Q: What is the target, and where is the site?

A: It is a Rieske domain-containing protein from candidate-phyla bacteria, possibly just one domain of it. The site spans strands and loops, mixing acidic and hydrophobic side chains. All structures and outcomes here are computed rather than measured, and may be mistaken.

Q: The target sequence is: MARVKVLELAALPPGQAALVSVEGQDVALFHRGNEIFAIGNTCPHQGGNLADGFIEGTIVTCPLHGWEFDLPSGACMTIPGESVPRYAVTVEDGAVFLEEAP

The starting 94-residue minibinder is: HLHIIYIILILYYYNKIEKEYQKMRRILERGLERAYQEYLRSRDSSGKEPRVEPRPQEGLTEEERRELRELRRIRRPYQREMDRLIREYERLQQ

Here is the predicted structure of the unmutated complex.
């Protein structure tokens, strides 16, 4: 996947989340501290929107059934072996870019 | 019978988890409602629709954030025990 601009950094203040679409894929963005994390938005359990989840530290909790996902890796912490896709994030000239992690 | 006992225990933990989950959803709904009212206020003030879609956590109070952290802490042991029971039940069915 080519690198894609998805939003302005100013539109995602620290502590906030956003939902973007990249090549037909819904991606949740989370601004935590000095980093922005990007993971697939759809919880594999029953399709909850992770961008609407509760965020504490680097863990997001799905609003439907409370599955927890590690933001840096996309790994589900509730059910071992489950995960969501992870995306590489770069910030350049006040813009946020995504590309698929390999 | 052993099968029935496992199902009863699994349903017990499922119901406990569902209750905590419903509390979490109600708190998140309140957060979204506040974020949406702020979205509407911003729109009326500027005469333009704001671009940013409201998210539940934008409207959460600090007390509600604390409450959600506590709900997660309470729910985790029930989820682990339910998962253990389901795995044991599946093992016994082989």
């Amino acid at each position: 996947m080519a690198r894609v601009k998805v939003l302005e950094l100013a539109a995602l203040p620290p502590g906030q989340a956003a939902l973007v679409s990249v090549e037909g894929q819904d991606v949740a963005l989370f601004h935590r501290g000095n980093e922005i994390f990007a993971i697939g938005n759809t919880c594999p359990h029953q399709g909850g929107n992770l961008a609407d989840g509760f965020i504490e530290g680097t863990i997001v909790t799905c609003p439907l059934h409370g599955w927890e996902f590690d933001l840096p890796s996309g790994a589900c912490m509730t059910i071992p072996g489950e995960s969501v896709p992870r995306y590489a994030v770069t910030v350049e000239d006040g813009a946020v870019f995504l590309e698929e992690a390999p | 019978h052993l099968h029935i006992i496992y199902i009863i225990l699994i349903l017990y933990y499922y119901n406990k988890i569902e209750k905590e989950y419903q509390k979490m959803r109600r708190i998140l709904e309140r957060g979204l409602e506040r974020a949406y009212q702020e979205y509407l206020r911003s729109r009326d003030s500027s005469g333009k629709e704001p671009r940013v879609e409201p998210r539940p956590q934008e409207g959460l109070t600090e007390e509600e954030r604390r409450e959600l952290r506590e709900l997660r802490r309470i729910r985790r042991p029930y989820q682990r025990e339910m998962d253990r029971l389901i795995r044991e039940y599946e093992r016994l069915q082989q």

In the binder's loop, Arg55 touches target Ala51 and forms a salt bridge with target Asp52. Is aspartate in place of Arg55 an upgrade?

A: No, a predicted downgrade. The variant has no reliable pose, but aspartate would plausibly repel target Asp52. The starting design remains the parent, the best so far, on which each swap is made.

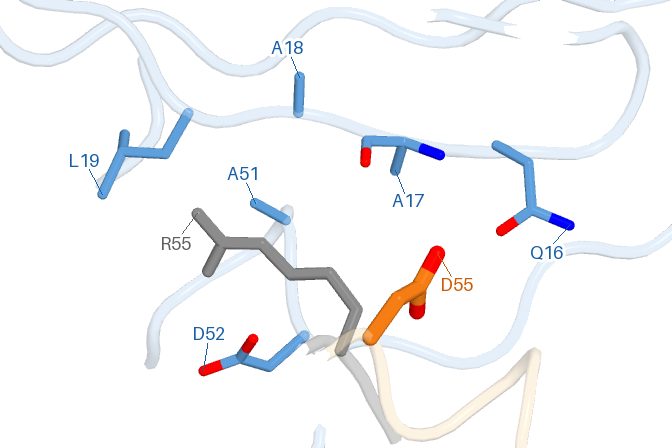
Aspartate (orange) in place of Arg55 (gray), overlaid on the parent's pose near target Ala51 and Asp52 (blue). Here and below, any dashes link polar atoms that lie close in one sampled model; the text goes by what most predictions agree on, which may be fewer bonds.

Q: Arg72, in the binder's second helix, forms a salt bridge with target Glu68. With glutamate in its place, does the binder attach better?

A: No, it is predicted to attach less well. Its placement is uncertain, but this swap probably also turns attraction into repulsion.

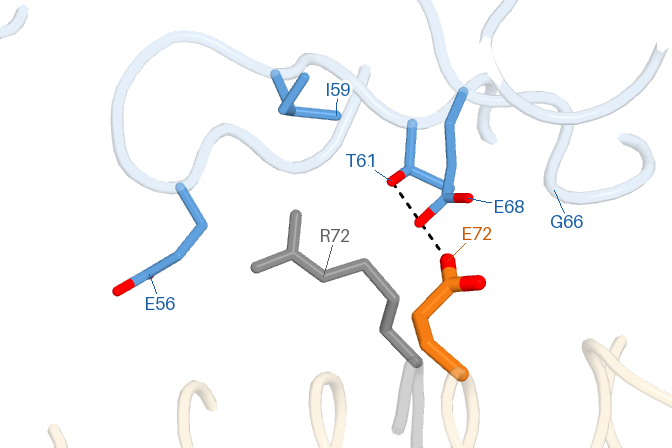
Glutamate in place of Arg72, near target Glu56 and Glu68.

Q: Tyr21, in the binder's first helix, rests against target Leu64 and His65. Is glutamine in its place going to make binding worse?

A: No, predicted binding is far better, and this becomes the parent. Glutamine keeps both contacts and hydrogen-bonds to the backbone of target Cys62 and Pro63. Shedding the bulky ring may let the helix settle against this target loop.

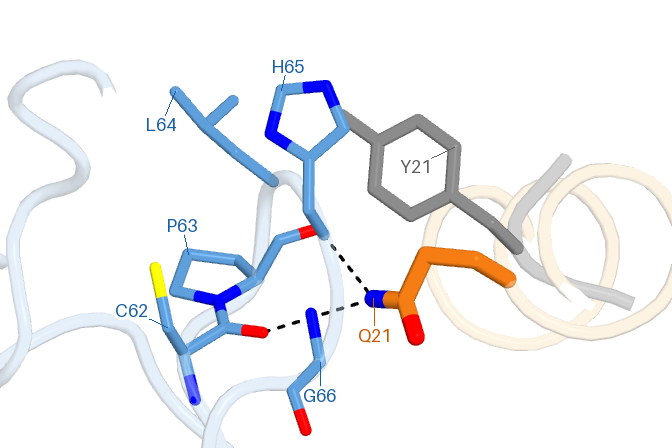
Glutamine in place of Tyr21, beside the target stretch from Cys62 to Gly66.

Q: Binder Gln79, in the second helix, touches target Thr78. Does asparagine in its place represent an improvement?

A: No; predicted binding is neither better nor worse, so the parent stays. The shorter amide still reaches target Thr78, and gains and losses elsewhere may cancel.

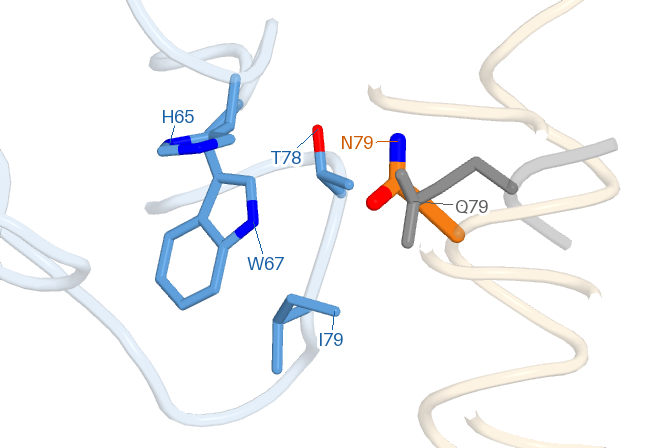
Asparagine in place of Gln79, near target Trp67 and Thr78.

Q: In this parent, binder Arg72 lies against target Glu68 without a salt bridge. Is lysine in its place an upgrade?

A: No, more of a predicted sidegrade, so arginine stays. Lysine touches target Phe54 and forms salt bridges with target Glu56 and Glu68, though these extra contacts bring no evident benefit.

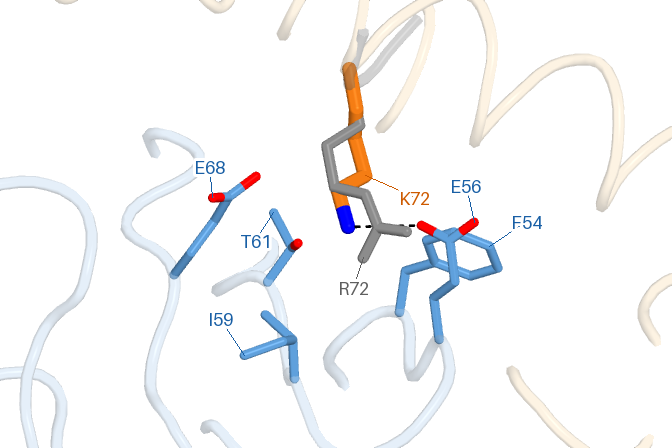
Lysine in place of Arg72, near target Phe54, Glu56 and Glu68.

Q: Binder Arg75, in the second helix, hydrogen-bonds to the backbone of target His65 and Gly66. With leucine in its place, does the binder attach better?

A: Yes, it is predicted to attach better, and the swap is kept. Leucine only grazes those residues, while binder Met24 gains contact with target Pro63 and Gly66, and binder Gln21 loses its bonds to the target backbone. An uncharged side chain may suit this spot better, even at the cost of hydrogen bonds.

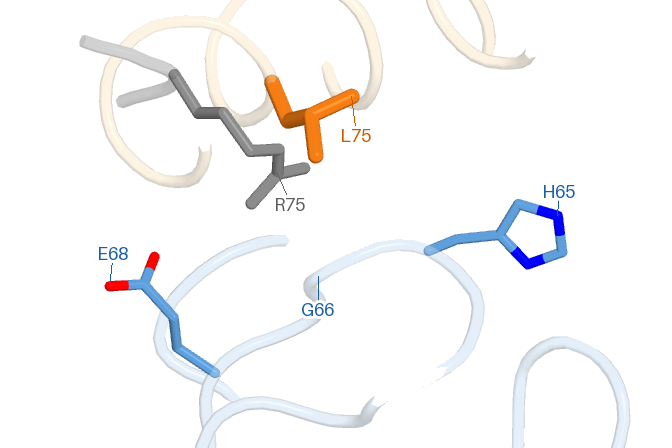
Leucine in place of Arg75, near target His65 and Gly66.

Q: Further along that helix, Arg80 touches target Thr78 and hydrogen-bonds to the backbone of target Met77 and Thr78. Will the variant with glutamine in its place bind worse?

A: No, about equally in the predictions, and the parent stands. Glutamine keeps the bond to target Thr78, which may be enough.

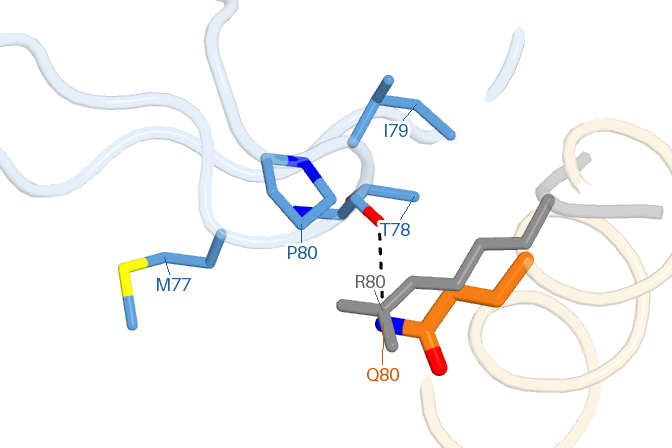
Glutamine in place of Arg80, near target Met77 and Thr78.

Q: Binder Arg72 now hydrogen-bonds to target Thr61 and pairs with target Glu68. Does lysine in its place improve on this parent?

A: No, a predicted regression. Lysine keeps both interactions, but contacts elsewhere go, including the backbone hydrogen bond between binder Val52 and target Ala11. Arginine's broader charged tip may support this parent's pose better.

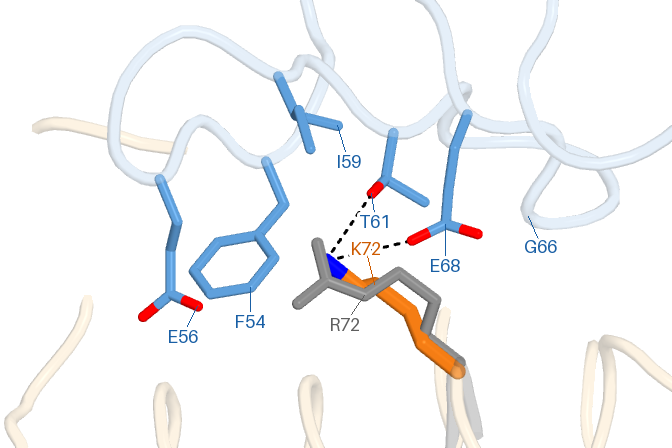
Lysine in place of Arg72, near target Thr61 and Glu68.

Q: Glu49, in the binder's loop, just brushes target Ala10. Is valine in its place an upgrade?

A: No, a computed sidegrade, and it is not kept. Valine makes no lasting target contact, so the position is probably peripheral.

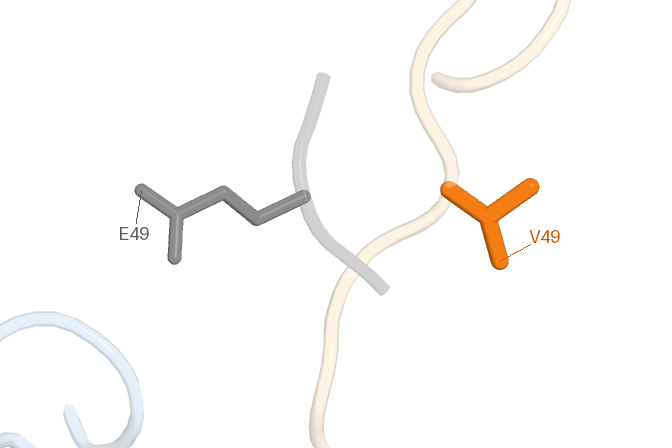
Valine in place of Glu49, with the parent overlaid on the variant's pose and no target residue close enough to draw.

Q: Binder Arg69, in the second helix, leans on target Phe54 and forms a salt bridge with target Glu56. With tyrosine in its place, does the binder attach better?

A: No, it is expected to attach less well. Tyrosine touches only target Glu56 and cannot complement its charge, which likely explains the loss.

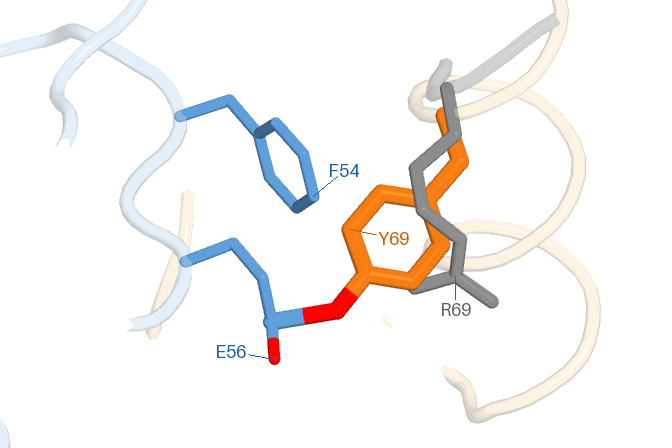
Tyrosine in place of Arg69, near target Phe54 and Glu56.

Q: Glu53, in the binder's loop, scarcely reaches target Ala17. Is isoleucine in its place going to make binding worse?

A: Yes, worse, by prediction. Isoleucine finds no stable partner, and neighbouring binder Val52 loses its hold on target Ala11 and Ala18. The swap may act indirectly, by reshaping the loop.

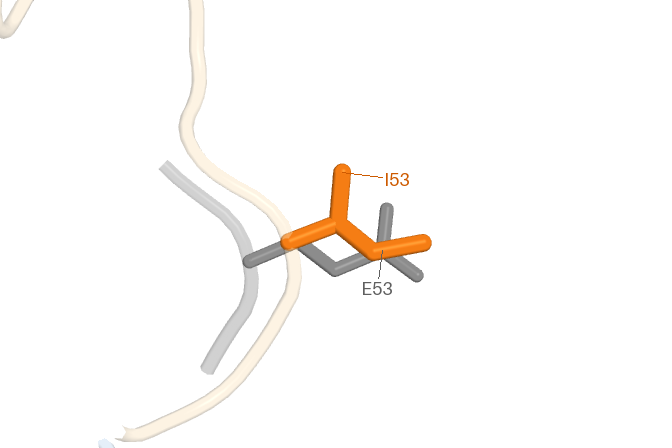
Isoleucine in place of Glu53, with no target residue near enough to show.

Q: Pro56, in the same loop, sits against target Asp52. Does isoleucine in its place represent an improvement?

A: No, a large predicted regression. Isoleucine still touches target Asp52, but binder Val52 again loses its contacts. Proline's ring restricts the backbone and probably holds the loop in a shape that fits.

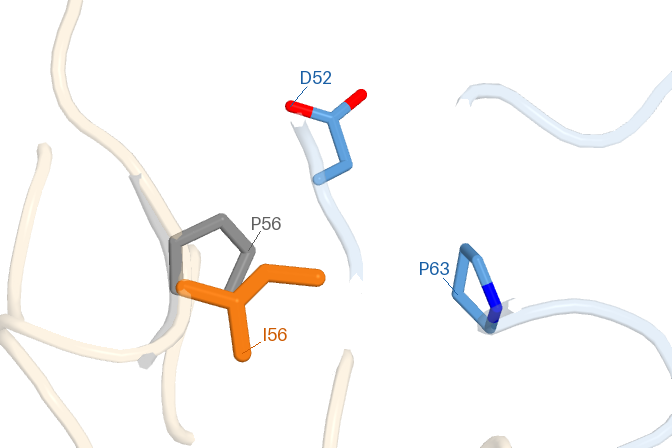
Isoleucine in place of Pro56, near target Asp52 and Pro63.

Q: Binder Gln79 now touches target Trp67 and Thr78, and hydrogen-bonds to that tryptophan and the backbone of target His65. Is asparagine in its place an upgrade in this trial?

A: Yes, a predicted upgrade, giving a new parent. The contacts are unchanged and do not explain it. A shorter amide may lose less freedom on binding, but since the swap is neutral in the earlier parent, any benefit seems to depend on its surroundings.

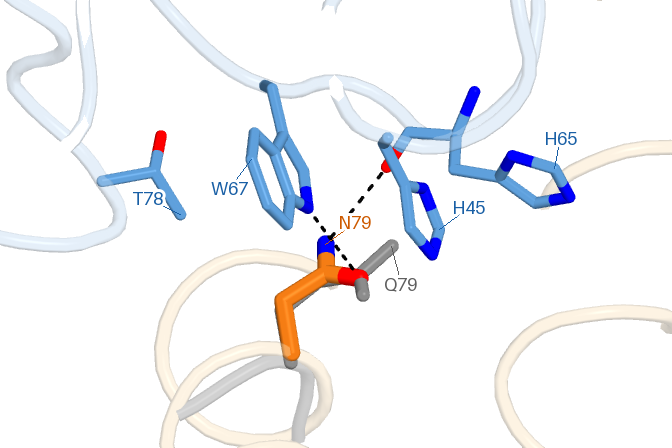
Asparagine in place of Gln79, near target His65, Trp67 and Thr78.

Q: Binder Ile17, in the first helix, touches target His65. With leucine in its place, does the binder attach better?

A: No, about as before in the predictions, so isoleucine stays. Leucine loses steady contact, perhaps offset by binder Arg25 engaging target Leu64.

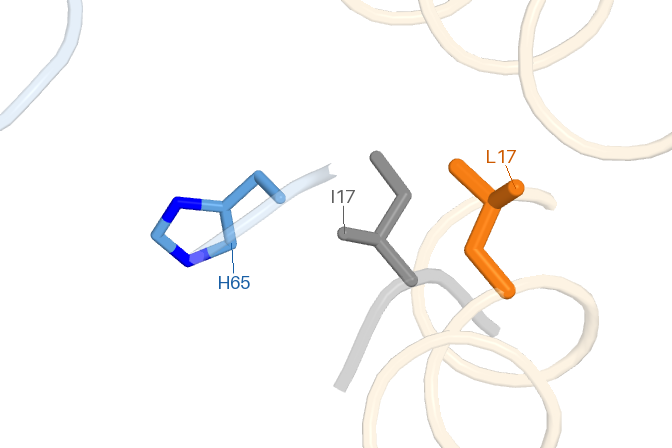
Leucine in place of Ile17, near target His65.

Q: Binder Gln21 now just rests against target His65. Will the variant with alanine in its place bind worse?

A: No, it is predicted to bind better, and becomes the parent. Alanine keeps that contact, while binder Arg25 meets target Leu64 and hydrogen-bonds to its backbone. The progression from tyrosine through glutamine to alanine suggests that small size matters here, and alanine also favors a helix.

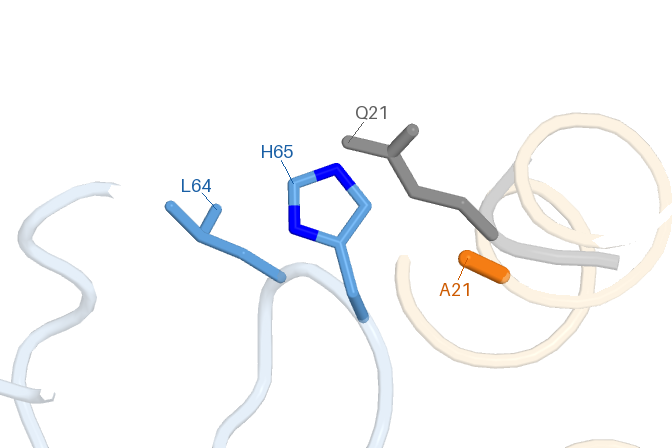
Alanine in place of Gln21, near target Leu64 and His65.

Q: Arg51, in the binder's loop, hydrogen-bonds to target Gln16. Does glutamine in its place represent an improvement?

A: No; computed binding is neither better nor worse, and arginine remains. Glutamine touches target Glu8 and Ala11 instead, apparently an even trade.

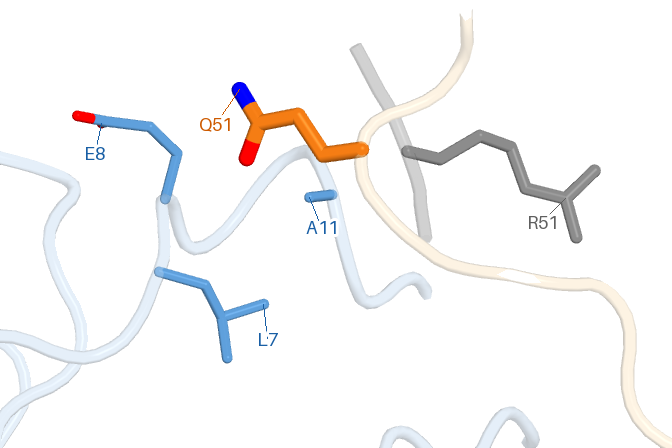
Glutamine in place of Arg51, near target Glu8 and Ala11, with the parent overlaid on the variant's pose.

Q: Binder Leu75 lightly brushes target His65 and Gly66. Is methionine in its place an upgrade?

A: No, more of a predicted sidegrade, so leucine stays. Methionine skims the same residues, suggesting either nonpolar side chain serves.

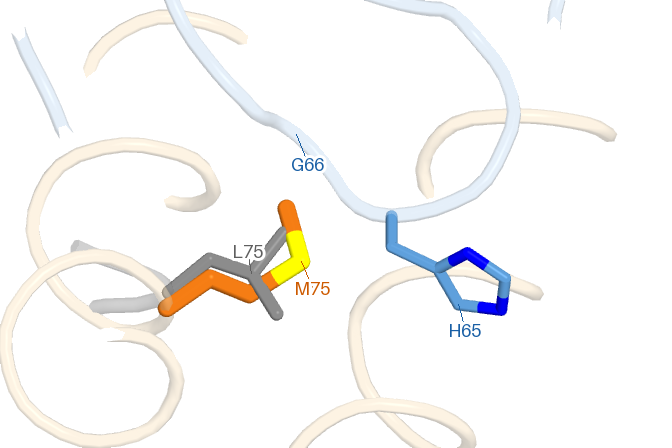
Methionine in place of Leu75, near target His65 and Gly66.

Q: Which design comes out best overall?

A: The one with alanine in place of Tyr21, leucine in place of Arg75 and asparagine in place of Gln79. It is predicted to bind far better than the start, with a confidently modelled interface.

Its sequence is: HLHIIYIILILYYYNKIEKEAQKMRRILERGLERAYQEYLRSRDSSGKEPRVEPRPQEGLTEEERRELRELRRILRPYNREMDRLIREYERLQQ

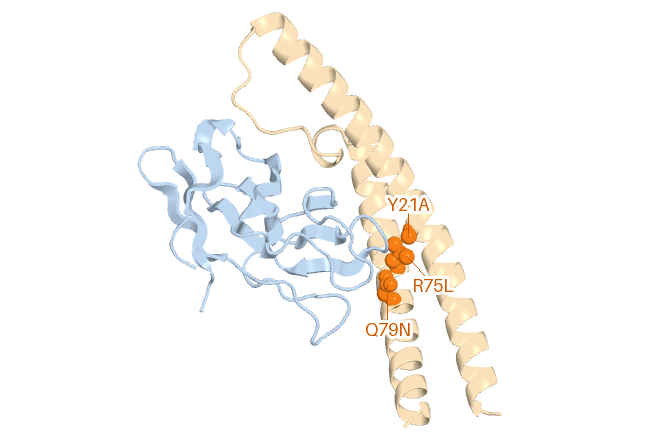
The final complex, with the target pale blue, the binder pale orange and the changed side chains as orange spheres.

Q: So what does this target want from a binder?

A: The predictions favor positive charge facing its acids: binder Arg55, Arg69 and Arg72 pair with target Asp52, Glu56 and Glu68, respectively. Around the target stretch from Pro63 to Trp67, they favor a small residue at binder position 21, a nonpolar one at 75 and a short amide at 79. Binder Met24 and Leu28 cover target Pro63, and binder Leu60 and Leu68 cover target Phe54, though no swap tests them.

Q: And what should a design avoid?

A: The predictions disfavor acids at binder positions 55 and 72, and tyrosine at 21 or 69; even lysine at 72 at best matches arginine. They also disfavor isoleucine in place of binder Glu53 or, especially, Pro56, where the loop's shape seems to matter more than direct contact.